User: What is the target, and where does the binder sit?

Advisor: It is a universal stress protein from Ligilactobacillus ubinensis, possibly just one domain of it. The binder, a nanobody, is modelled against a site formed by helices, strands and loops, with both aromatic and polar side chains.

User: These are the starting sequences.

Target: MYKHILIGIDGSKQAKQAFTIGCSLAEALNAKISLLWVINRDRSMDISFGASEDFYREQAQYARENLQPYIKEATDKKLTVSENVLVGNAKNILADTFPKENGIDLIVIGQTGMNNIEKLVVGSHTSYVIRNSACDVLVVK

Nanobody: EVQLVESGGGLVQAGGSLRLSCVASGIDIDDHSMAWYRQPPGNERDWVATIMLDRTFYADSVKGRFTVSRDNAKNTLYLQMNSLEPEDTATYYCWDDYDEIWGQGTLVTVSS

Predicted complex (target, then binder):
Amino acid sequence: MYKHILIGIDGSKQAKQAFTIGCSLAEALNAKISLLWVINRDRSMDISFGASEDFYREQAQYARENLQPYIKEATDKKLTVSENVLVGNAKNILADTFPKENGIDLIVIGQTGMNNIEKLVVGSHTSYVIRNSACDVLVVK
Amino acid sequence: EVQLVESGGGLVQAGGSLRLSCVASGIDIDDHSMAWYRQPPGNERDWVATIMLDRTFYADSVKGRFTVSRDNAKNTLYLQMNSLEPEDTATYYCWDDYDEIWGQGTLVTVSS
């Protein structure tokens, strides 16, 4: 069924829950996992460029450090897992570039919170991935 | 409804201090990547500071003078601005990178 699962990580509680579910699926399906943390850099909104290249490099290094516990947990479960930290347009990388280049057939991501007046509040990155990904998407509450 | 609401802006003399607040409602921001941006009059929006998990990052122009922090119990992001200069005059915006949501902004004017 699914053979290569992408799990979007960003340090949030929802991303941690997505990781837990994604690992459970990978165990059940004997699938491999790619963990992806995108440091968002939207060049179309970045015209004044207050941030330096060193800033993005430092954020990426910090993200890699924070992925290590996830990698350890996945490898302790004997899953095949890869670590991926990229800088760029987070929506496009999650929905299109990374899945296409790596043969991802399922994307597992968290949603943002729930609104009692509305049935479901979905984050803008999650909404974009649902609308624009060619592969299946599982949104974890 | 998900909202970010900034406050704490105002008129201050050069060398003074202000503390900006950004209160989040409808979402829990305690582990989100959050940032402050500013838009000087007649200019484009510039990055000021980012908090990512427990680490902070600053633009060179504010390093050593500004401190970003958050209070998870109050679901609030702060920007402590010390040693303010006229060049710091801008509308300051709170940004949630995870949800890609802007606040409405709060105006800071630093007079010489």

How should I read the results?

Advisor: All structures and binding outcomes here come from computation, and none is measured. Numbering runs sequentially along each chain, without an antibody scheme. Mutations are always in the nanobody, and each design is compared with the parent, the best design so far.

User: What does D31Q+T50W+F57V do?

Advisor: It is expected to reduce affinity, so the parent stays. There, CDR1's Asp31 rests against target Ser12, while CDR2's Thr50 and Phe57 share target Phe55. The mutant has no reliable pose. Tryptophan may crowd that aromatic patch and valine underfill it, but the effects cannot be separated.

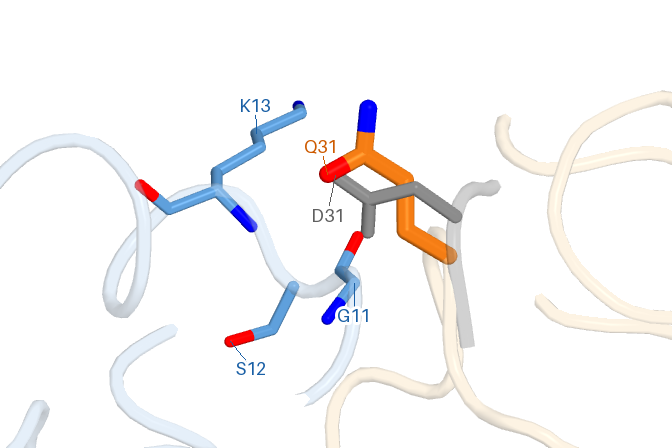
D31Q beside target Gly11, Ser12 and Lys13, with the old side chain gray, the new one orange and target residues blue. Throughout, dashed lines are the polar contacts of just the one model drawn; the text counts only contacts that most of the models share.

User: And D30E+L53S+F57L?

Advisor: Affinity is expected to drop sharply, and the binder cannot be placed with confidence. The parent's Asp30 forms a salt bridge with target Lys13, and its Leu53 nestles against target Gly11, Trp37, Tyr62 and Asn66. Serine at 53 and leucine at 57 both remove hydrophobic surface, a plausible cost.

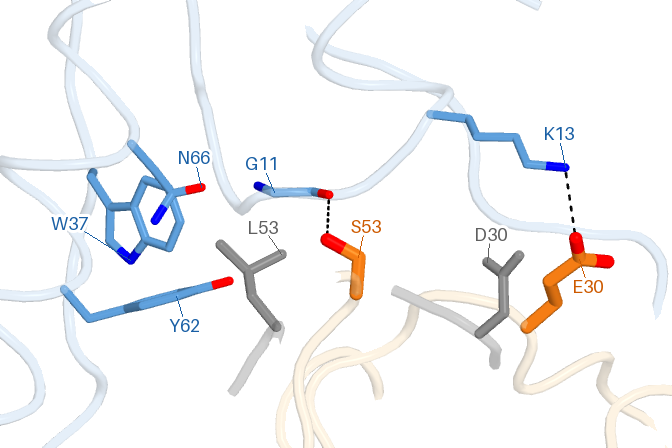
L53S and D30E with target Gly11, Lys13, Trp37, Tyr62 and Asn66.

User: What about L53F+E100G?

Advisor: This pair is expected to reduce affinity greatly. Glu100 in CDR3 normally hydrogen-bonds to target Asn40 and His125 and pairs with the charge of target Lys91. Glycine has no side chain for that work, and phenylalanine may be too bulky for Leu53's place. No dependable pose emerges to settle it.

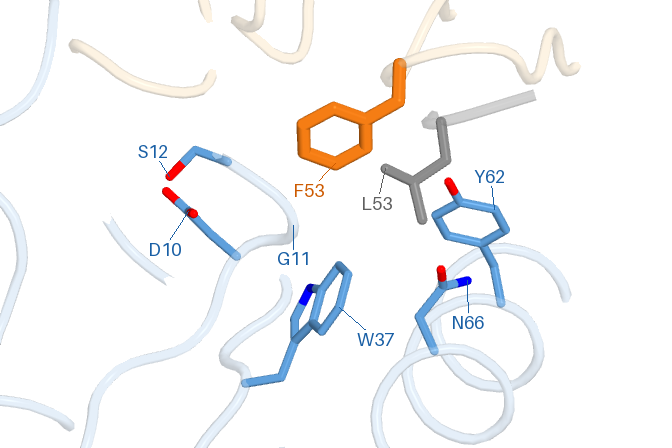
L53F among target Gly11, Trp37, Tyr62 and Asn66.

User: How does Y98I fare?

Advisor: It is expected to enhance affinity, and this design becomes the parent. Like the tyrosine, CDR3's Ile98 lies against target Asp10 and Thr112, but its backbone also hydrogen-bonds to target His125. The binder's Ile27 now meets target Gly113, although its Asp31 loses target Ser12 and its Asp54 loses a hydrogen bond to target Tyr62. The smaller, branched side chain may let the loop settle more favorably.

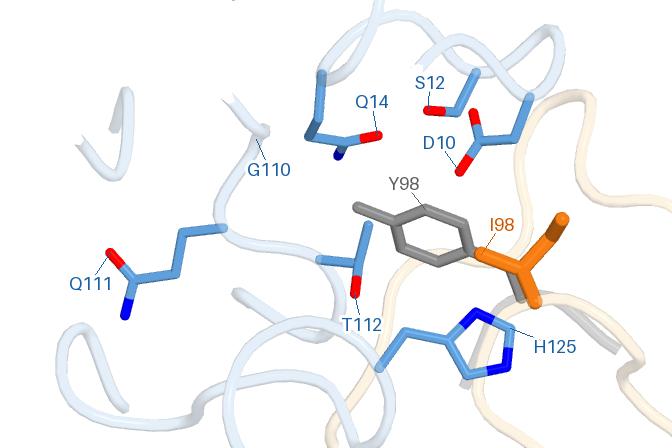
Y98I near target Asp10, Thr112 and His125.

User: What happens with D28Y+E100M?

Advisor: A large loss of affinity is expected, with no trustworthy pose. CDR1's Asp28 only grazes target Met114 in the parent. Methionine at 100 keeps some length but lacks the carboxylate that engages target Asn40, Lys91 and His125, making it the likelier cause, though it is not isolated.

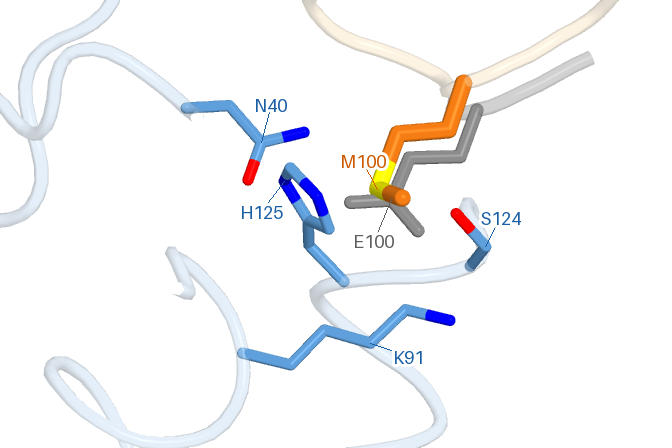
E100M with target Asn40, Lys91, Ser124 and His125.

User: And I27L+L53F?

Advisor: Together they are expected to reduce affinity severely, leaving the pose uncertain. The parent's Ile27 touches target Gly113, and its Leu53 fits against target Gly11, Tyr62 and Asn66. Both designs with Phe53 fare poorly, suggesting limited room for a ring, but each carries another mutation.

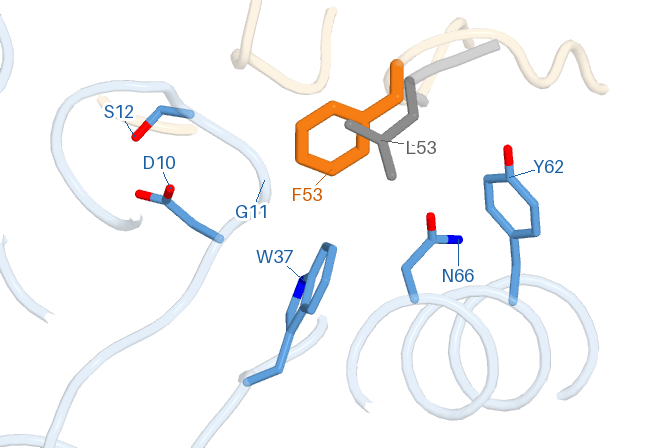
L53F, overlaid on the parent's pose, with target Gly11, Trp37, Tyr62 and Asn66.

User: What is the prediction for D30E+D31N?

Advisor: Enhanced affinity is expected, so both mutations carry forward. The local contacts hardly explain it: Glu30 only brushes target Lys13, where Asp30 makes a salt bridge, and Asn31 touches the target's Asp10 to Ser12 stretch lightly. Elsewhere, the binder's Asp97 gains a hydrogen bond to target Asn40. Removing a negative charge near target Asp10 might help, but neither mutation can take the credit alone.

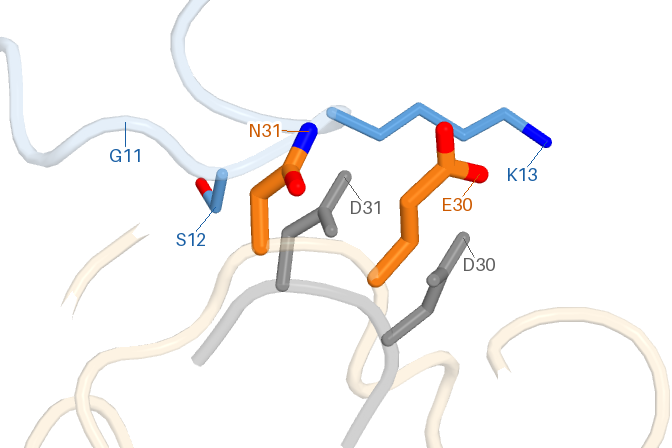
D31N and D30E beside target Gly11, Ser12 and Lys13.

User: How about G26E+S33T+L53I?

Advisor: This combination is expected to enhance affinity and becomes the parent. Ile53 keeps the leucine's contacts with target Trp37, Tyr62 and Asn66 but leaves target Gly11, whose backbone now hydrogen-bonds to the binder's Asn31. In CDR1, Glu26 skims target Gly113 and Met114, and Thr33 just reaches target Gln59. The binder's Glu100 adds a hydrogen bond to target Ser124, while its Asp97 loses the one to target Asn40. The benefit may come from this overall adjustment.

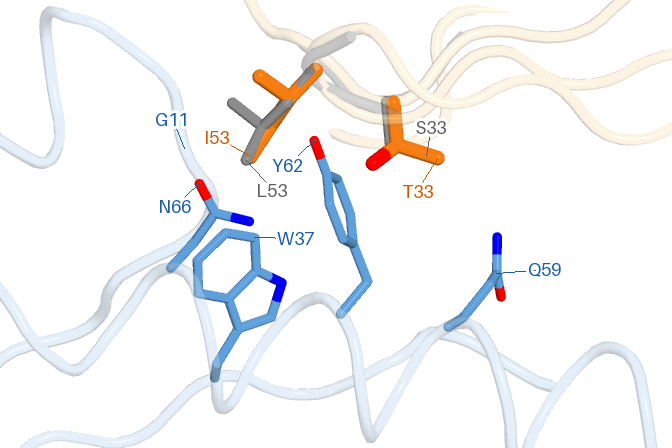
L53I and S33T with target Gly11, Trp37, Gln59, Tyr62 and Asn66.

User: What does I29V+D99N do?

Advisor: It is expected to reduce affinity substantially, and the binder adopts a different pose. CDR3's Asp99 hydrogen-bonds to target Thr112 in the parent, whereas Asn99 finds no lasting partner. Position 29 in CDR1 has no consistent target contact with either side chain. The lost bond could be a cause or a consequence of the move.

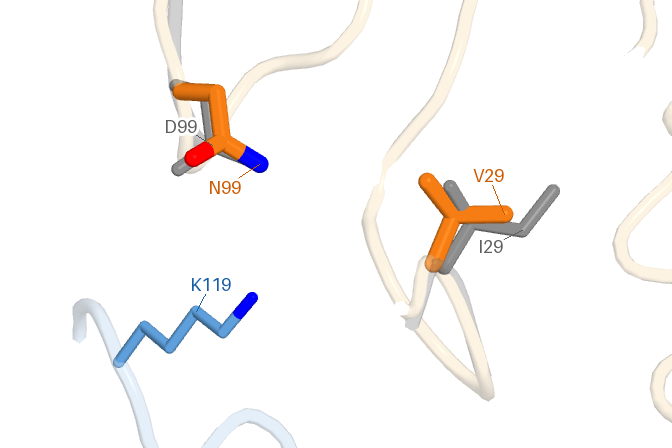
D99N and I29V with target Lys119, the parent overlaid on the new pose.

User: And D54N+D97A+E100Q?

Advisor: Expected affinity falls steeply, and no convincing pose remains. The parent's Asp54 hydrogen-bonds to target Tyr62, while its Asp97 sits loosely near target Asn40 and His125. Gln100 could still form hydrogen bonds, but not Glu100's salt bridge with target Lys91. Any of these lost charges may matter.

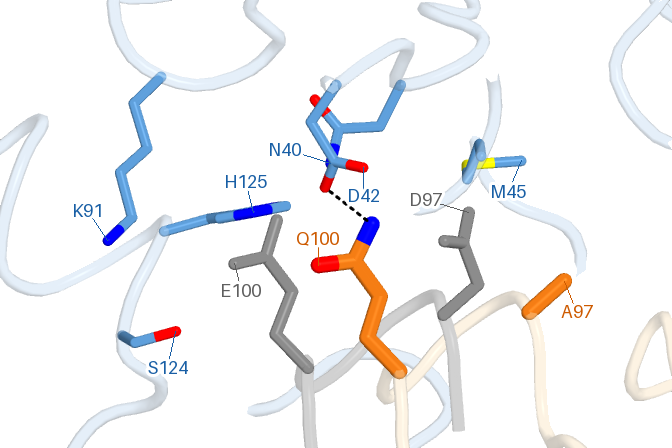
E100Q and D97A near target Asn40, Lys91, Ser124 and His125.

User: What about I29V alone?

Advisor: By itself it is expected to reduce affinity greatly, with no reliable pose. Contacts do not explain this, since Ile29 has no stable partner on the target. It may support CDR1's shape from within. This also means D99N need not be responsible for the earlier pair's result.

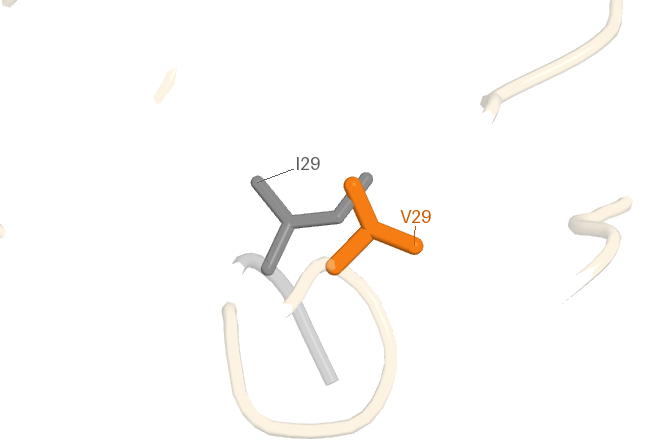
I29V overlaid on the parent's pose, with no target residue close enough to draw.

User: How does E100R fare?

Advisor: The mutation is expected to reduce affinity markedly. Arg100 leaves the glutamate's partners, target Asn40, Lys91, Ser124 and His125, and merely grazes target Ser44 and Met45. The binder's Asn31 also loses its bond to target Gly11. A positive charge is probably unwelcome beside that lysine, and the result fits a need for an acid here.

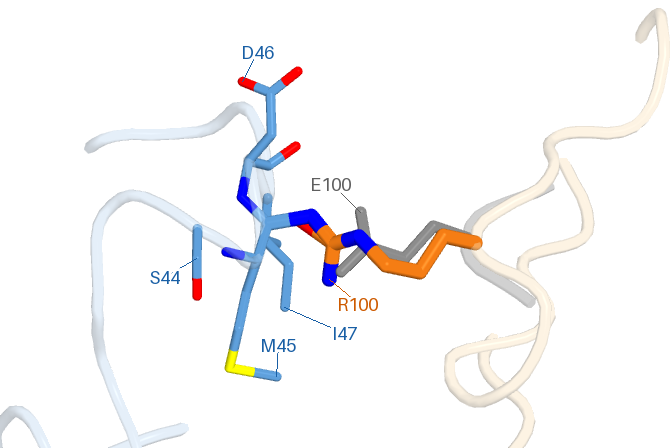
E100R with target Ser44, Met45, Asp46 and Ile47, the parent overlaid on the new pose.

User: What happens with E26T+D99T?

Advisor: Much weaker affinity is expected, and the binder's placement is unresolved. Glu26 has only a light touch on target Gly113 and Met114, whereas Asp99 both presses against and hydrogen-bonds to target Thr112. A neutral threonine at 99 may not reproduce that bond, though either mutation could be responsible.

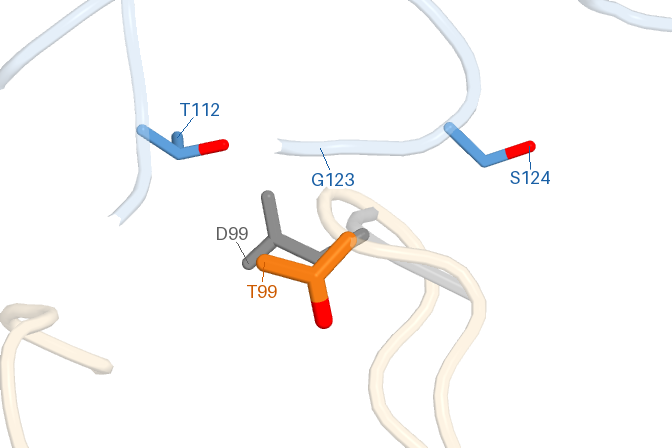
D99T, overlaid on the parent's pose, with target Thr112, Gly123 and Ser124.

User: And N31Q?

Advisor: It is expected to reduce affinity by a wide margin. Gln31 only brushes target Asp10 and Gly11, losing the asparagine's hydrogen bond to that glycine's backbone. The binder's Glu100 loses its bond to target Ser124, and new contacts from its Glu26 to target Asn115 and its Asp99 backbone to target Ser124 do not compensate. The amide is the same, so the extra methylene probably puts it out of position.

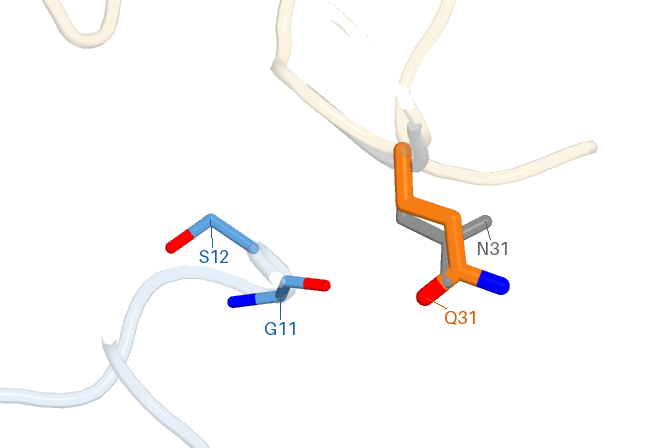
N31Q beside target Gly11 and Ser12.

User: What does H32Y+D54M do?

Advisor: A major reduction in affinity is expected, without a credible pose. CDR1's His32 lies loosely by target Ser12, Gln14 and Thr112, where tyrosine may be too large. Methionine at 54 gives up the carboxylate available to hydrogen-bond with target Tyr62. Either could contribute.

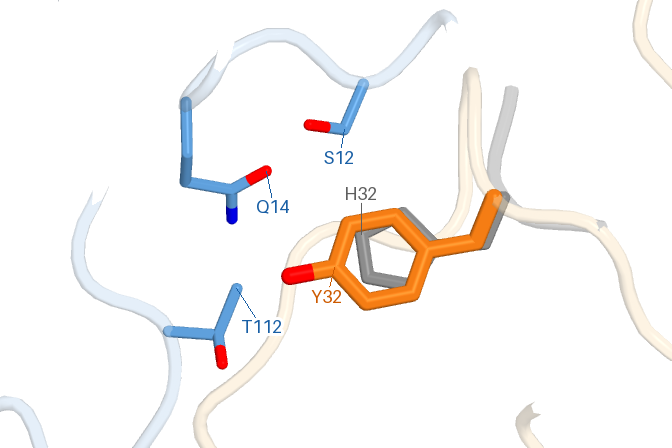
H32Y, overlaid on the parent's pose, with target Ser12, Gln14 and Thr112.

User: How about E30N+H32Q?

Advisor: These mutations are expected to reduce affinity considerably, and the pose is again uncertain. In the current parent, Glu30 does form a salt bridge with target Lys13, which neutral asparagine cannot keep. Replacing His32 might also disturb the loop, despite its faint target contacts.

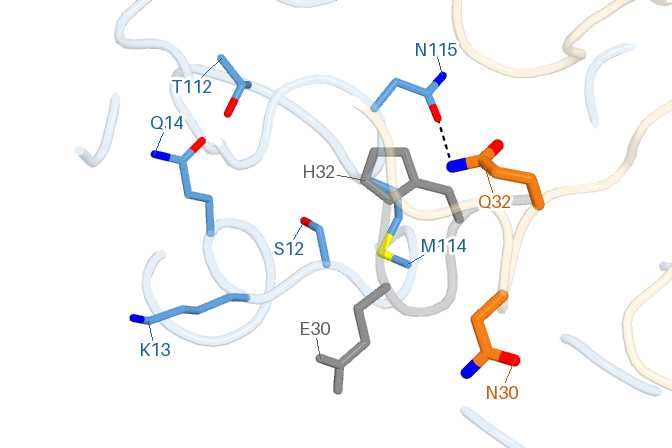
H32Q and E30N near target Ser12, Lys13, Gln14 and Thr112.

User: What is the prediction for E26Y+N31T+H32S?

Advisor: Affinity is expected to be far lower. Yet Tyr26 gains a contact with target Asn115, Thr31 keeps the hydrogen bond to target Gly11's backbone, and Ser32 stays lightly in touch with target Ser12. The binder's Glu100 loses its bond to target Ser124, as with N31Q, but the contacts do not fully explain so large a decline.

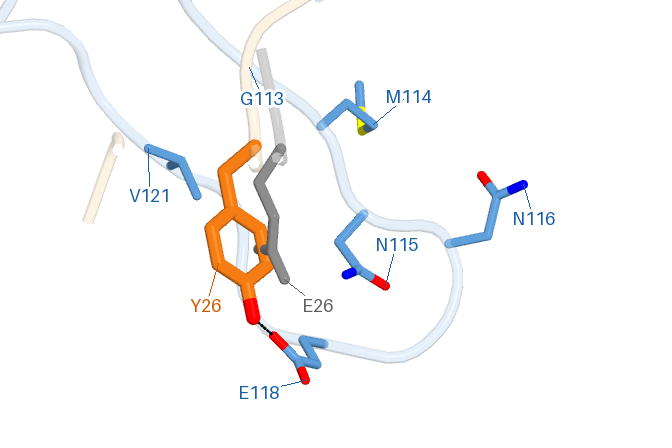
E26Y with target Gly113, Met114 and Asn115.

User: And T50N+D54R+F57L?

Advisor: This design is expected to reduce affinity heavily and has no dependable pose. The parent's Thr50 and Phe57 cover target Phe55, with Phe57 also lying along target Glu58 and Gln59. The mutations make that patch more polar and remove a ring, while Arg54 reverses the charge beside target Tyr62. Their separate costs are unknown.

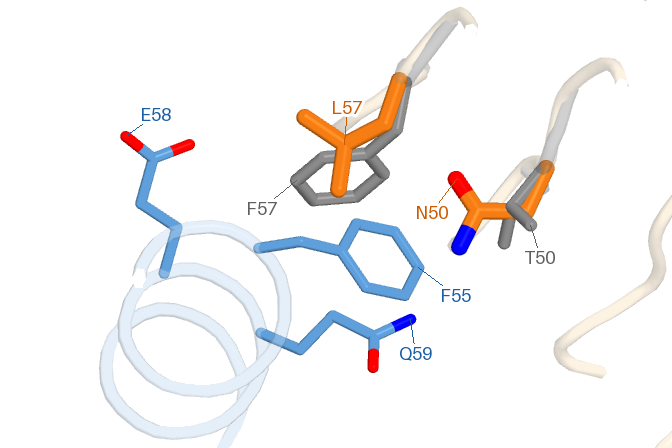
F57L and T50N, overlaid on the parent's pose, with target Phe55, Glu58 and Gln59.

User: Which design is best overall?

Advisor: The one carrying G26E+D30E+D31N+S33T+L53I+Y98I. It is expected to enhance affinity greatly over the start, and its interface is predicted with confidence.

Final nanobody: EVQLVESGGGLVQAGGSLRLSCVASEIDIENHTMAWYRQPPGNERDWVATIMIDRTFYADSVKGRFTVSRDNAKNTLYLQMNSLEPEDTATYYCWDDIDEIWGQGTLVTVSS

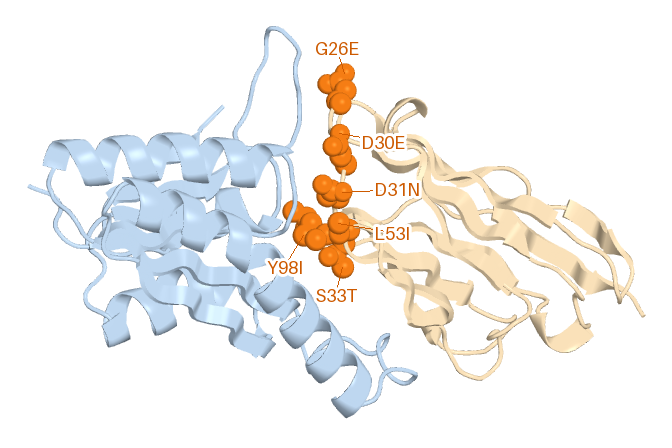
The whole final complex, with the target pale blue, the binder pale orange and side chains that differ from the start as orange spheres.

User: What does this target want from a binder?

Advisor: The predictions favor a hydrophobic patch accompanied by well-placed polar groups. The binder's Trp47, Thr50 and Phe57 cover target Phe55, while its Met52 and an aliphatic residue at 53, isoleucine in the best design, meet target Trp37 and Tyr62. The binder's Asp54 hydrogen-bonds to that tyrosine, and its Arg55 pairs with target Glu58. Framework Tyr37 and Trp102 add contacts with target Ile47.

In CDR3, the predictions favor isoleucine over tyrosine at 98 and glutamate at 100, facing target Asn40, Lys91, Ser124 and His125, with Asp99 bonding to target Thr112. In CDR1, they favor acids at 28 and 30 for target Lys13, asparagine at 31 for target Gly11's backbone, and isoleucine at 29.

The clearest things to avoid are I29V, N31Q and E100R, each expected to reduce affinity greatly on its own. Serine or phenylalanine at 53, neutral residues at 100, and replacing His32, Thr50, Asp54, Phe57 or Asp99 also look unfavorable, though that evidence comes only from combined mutations.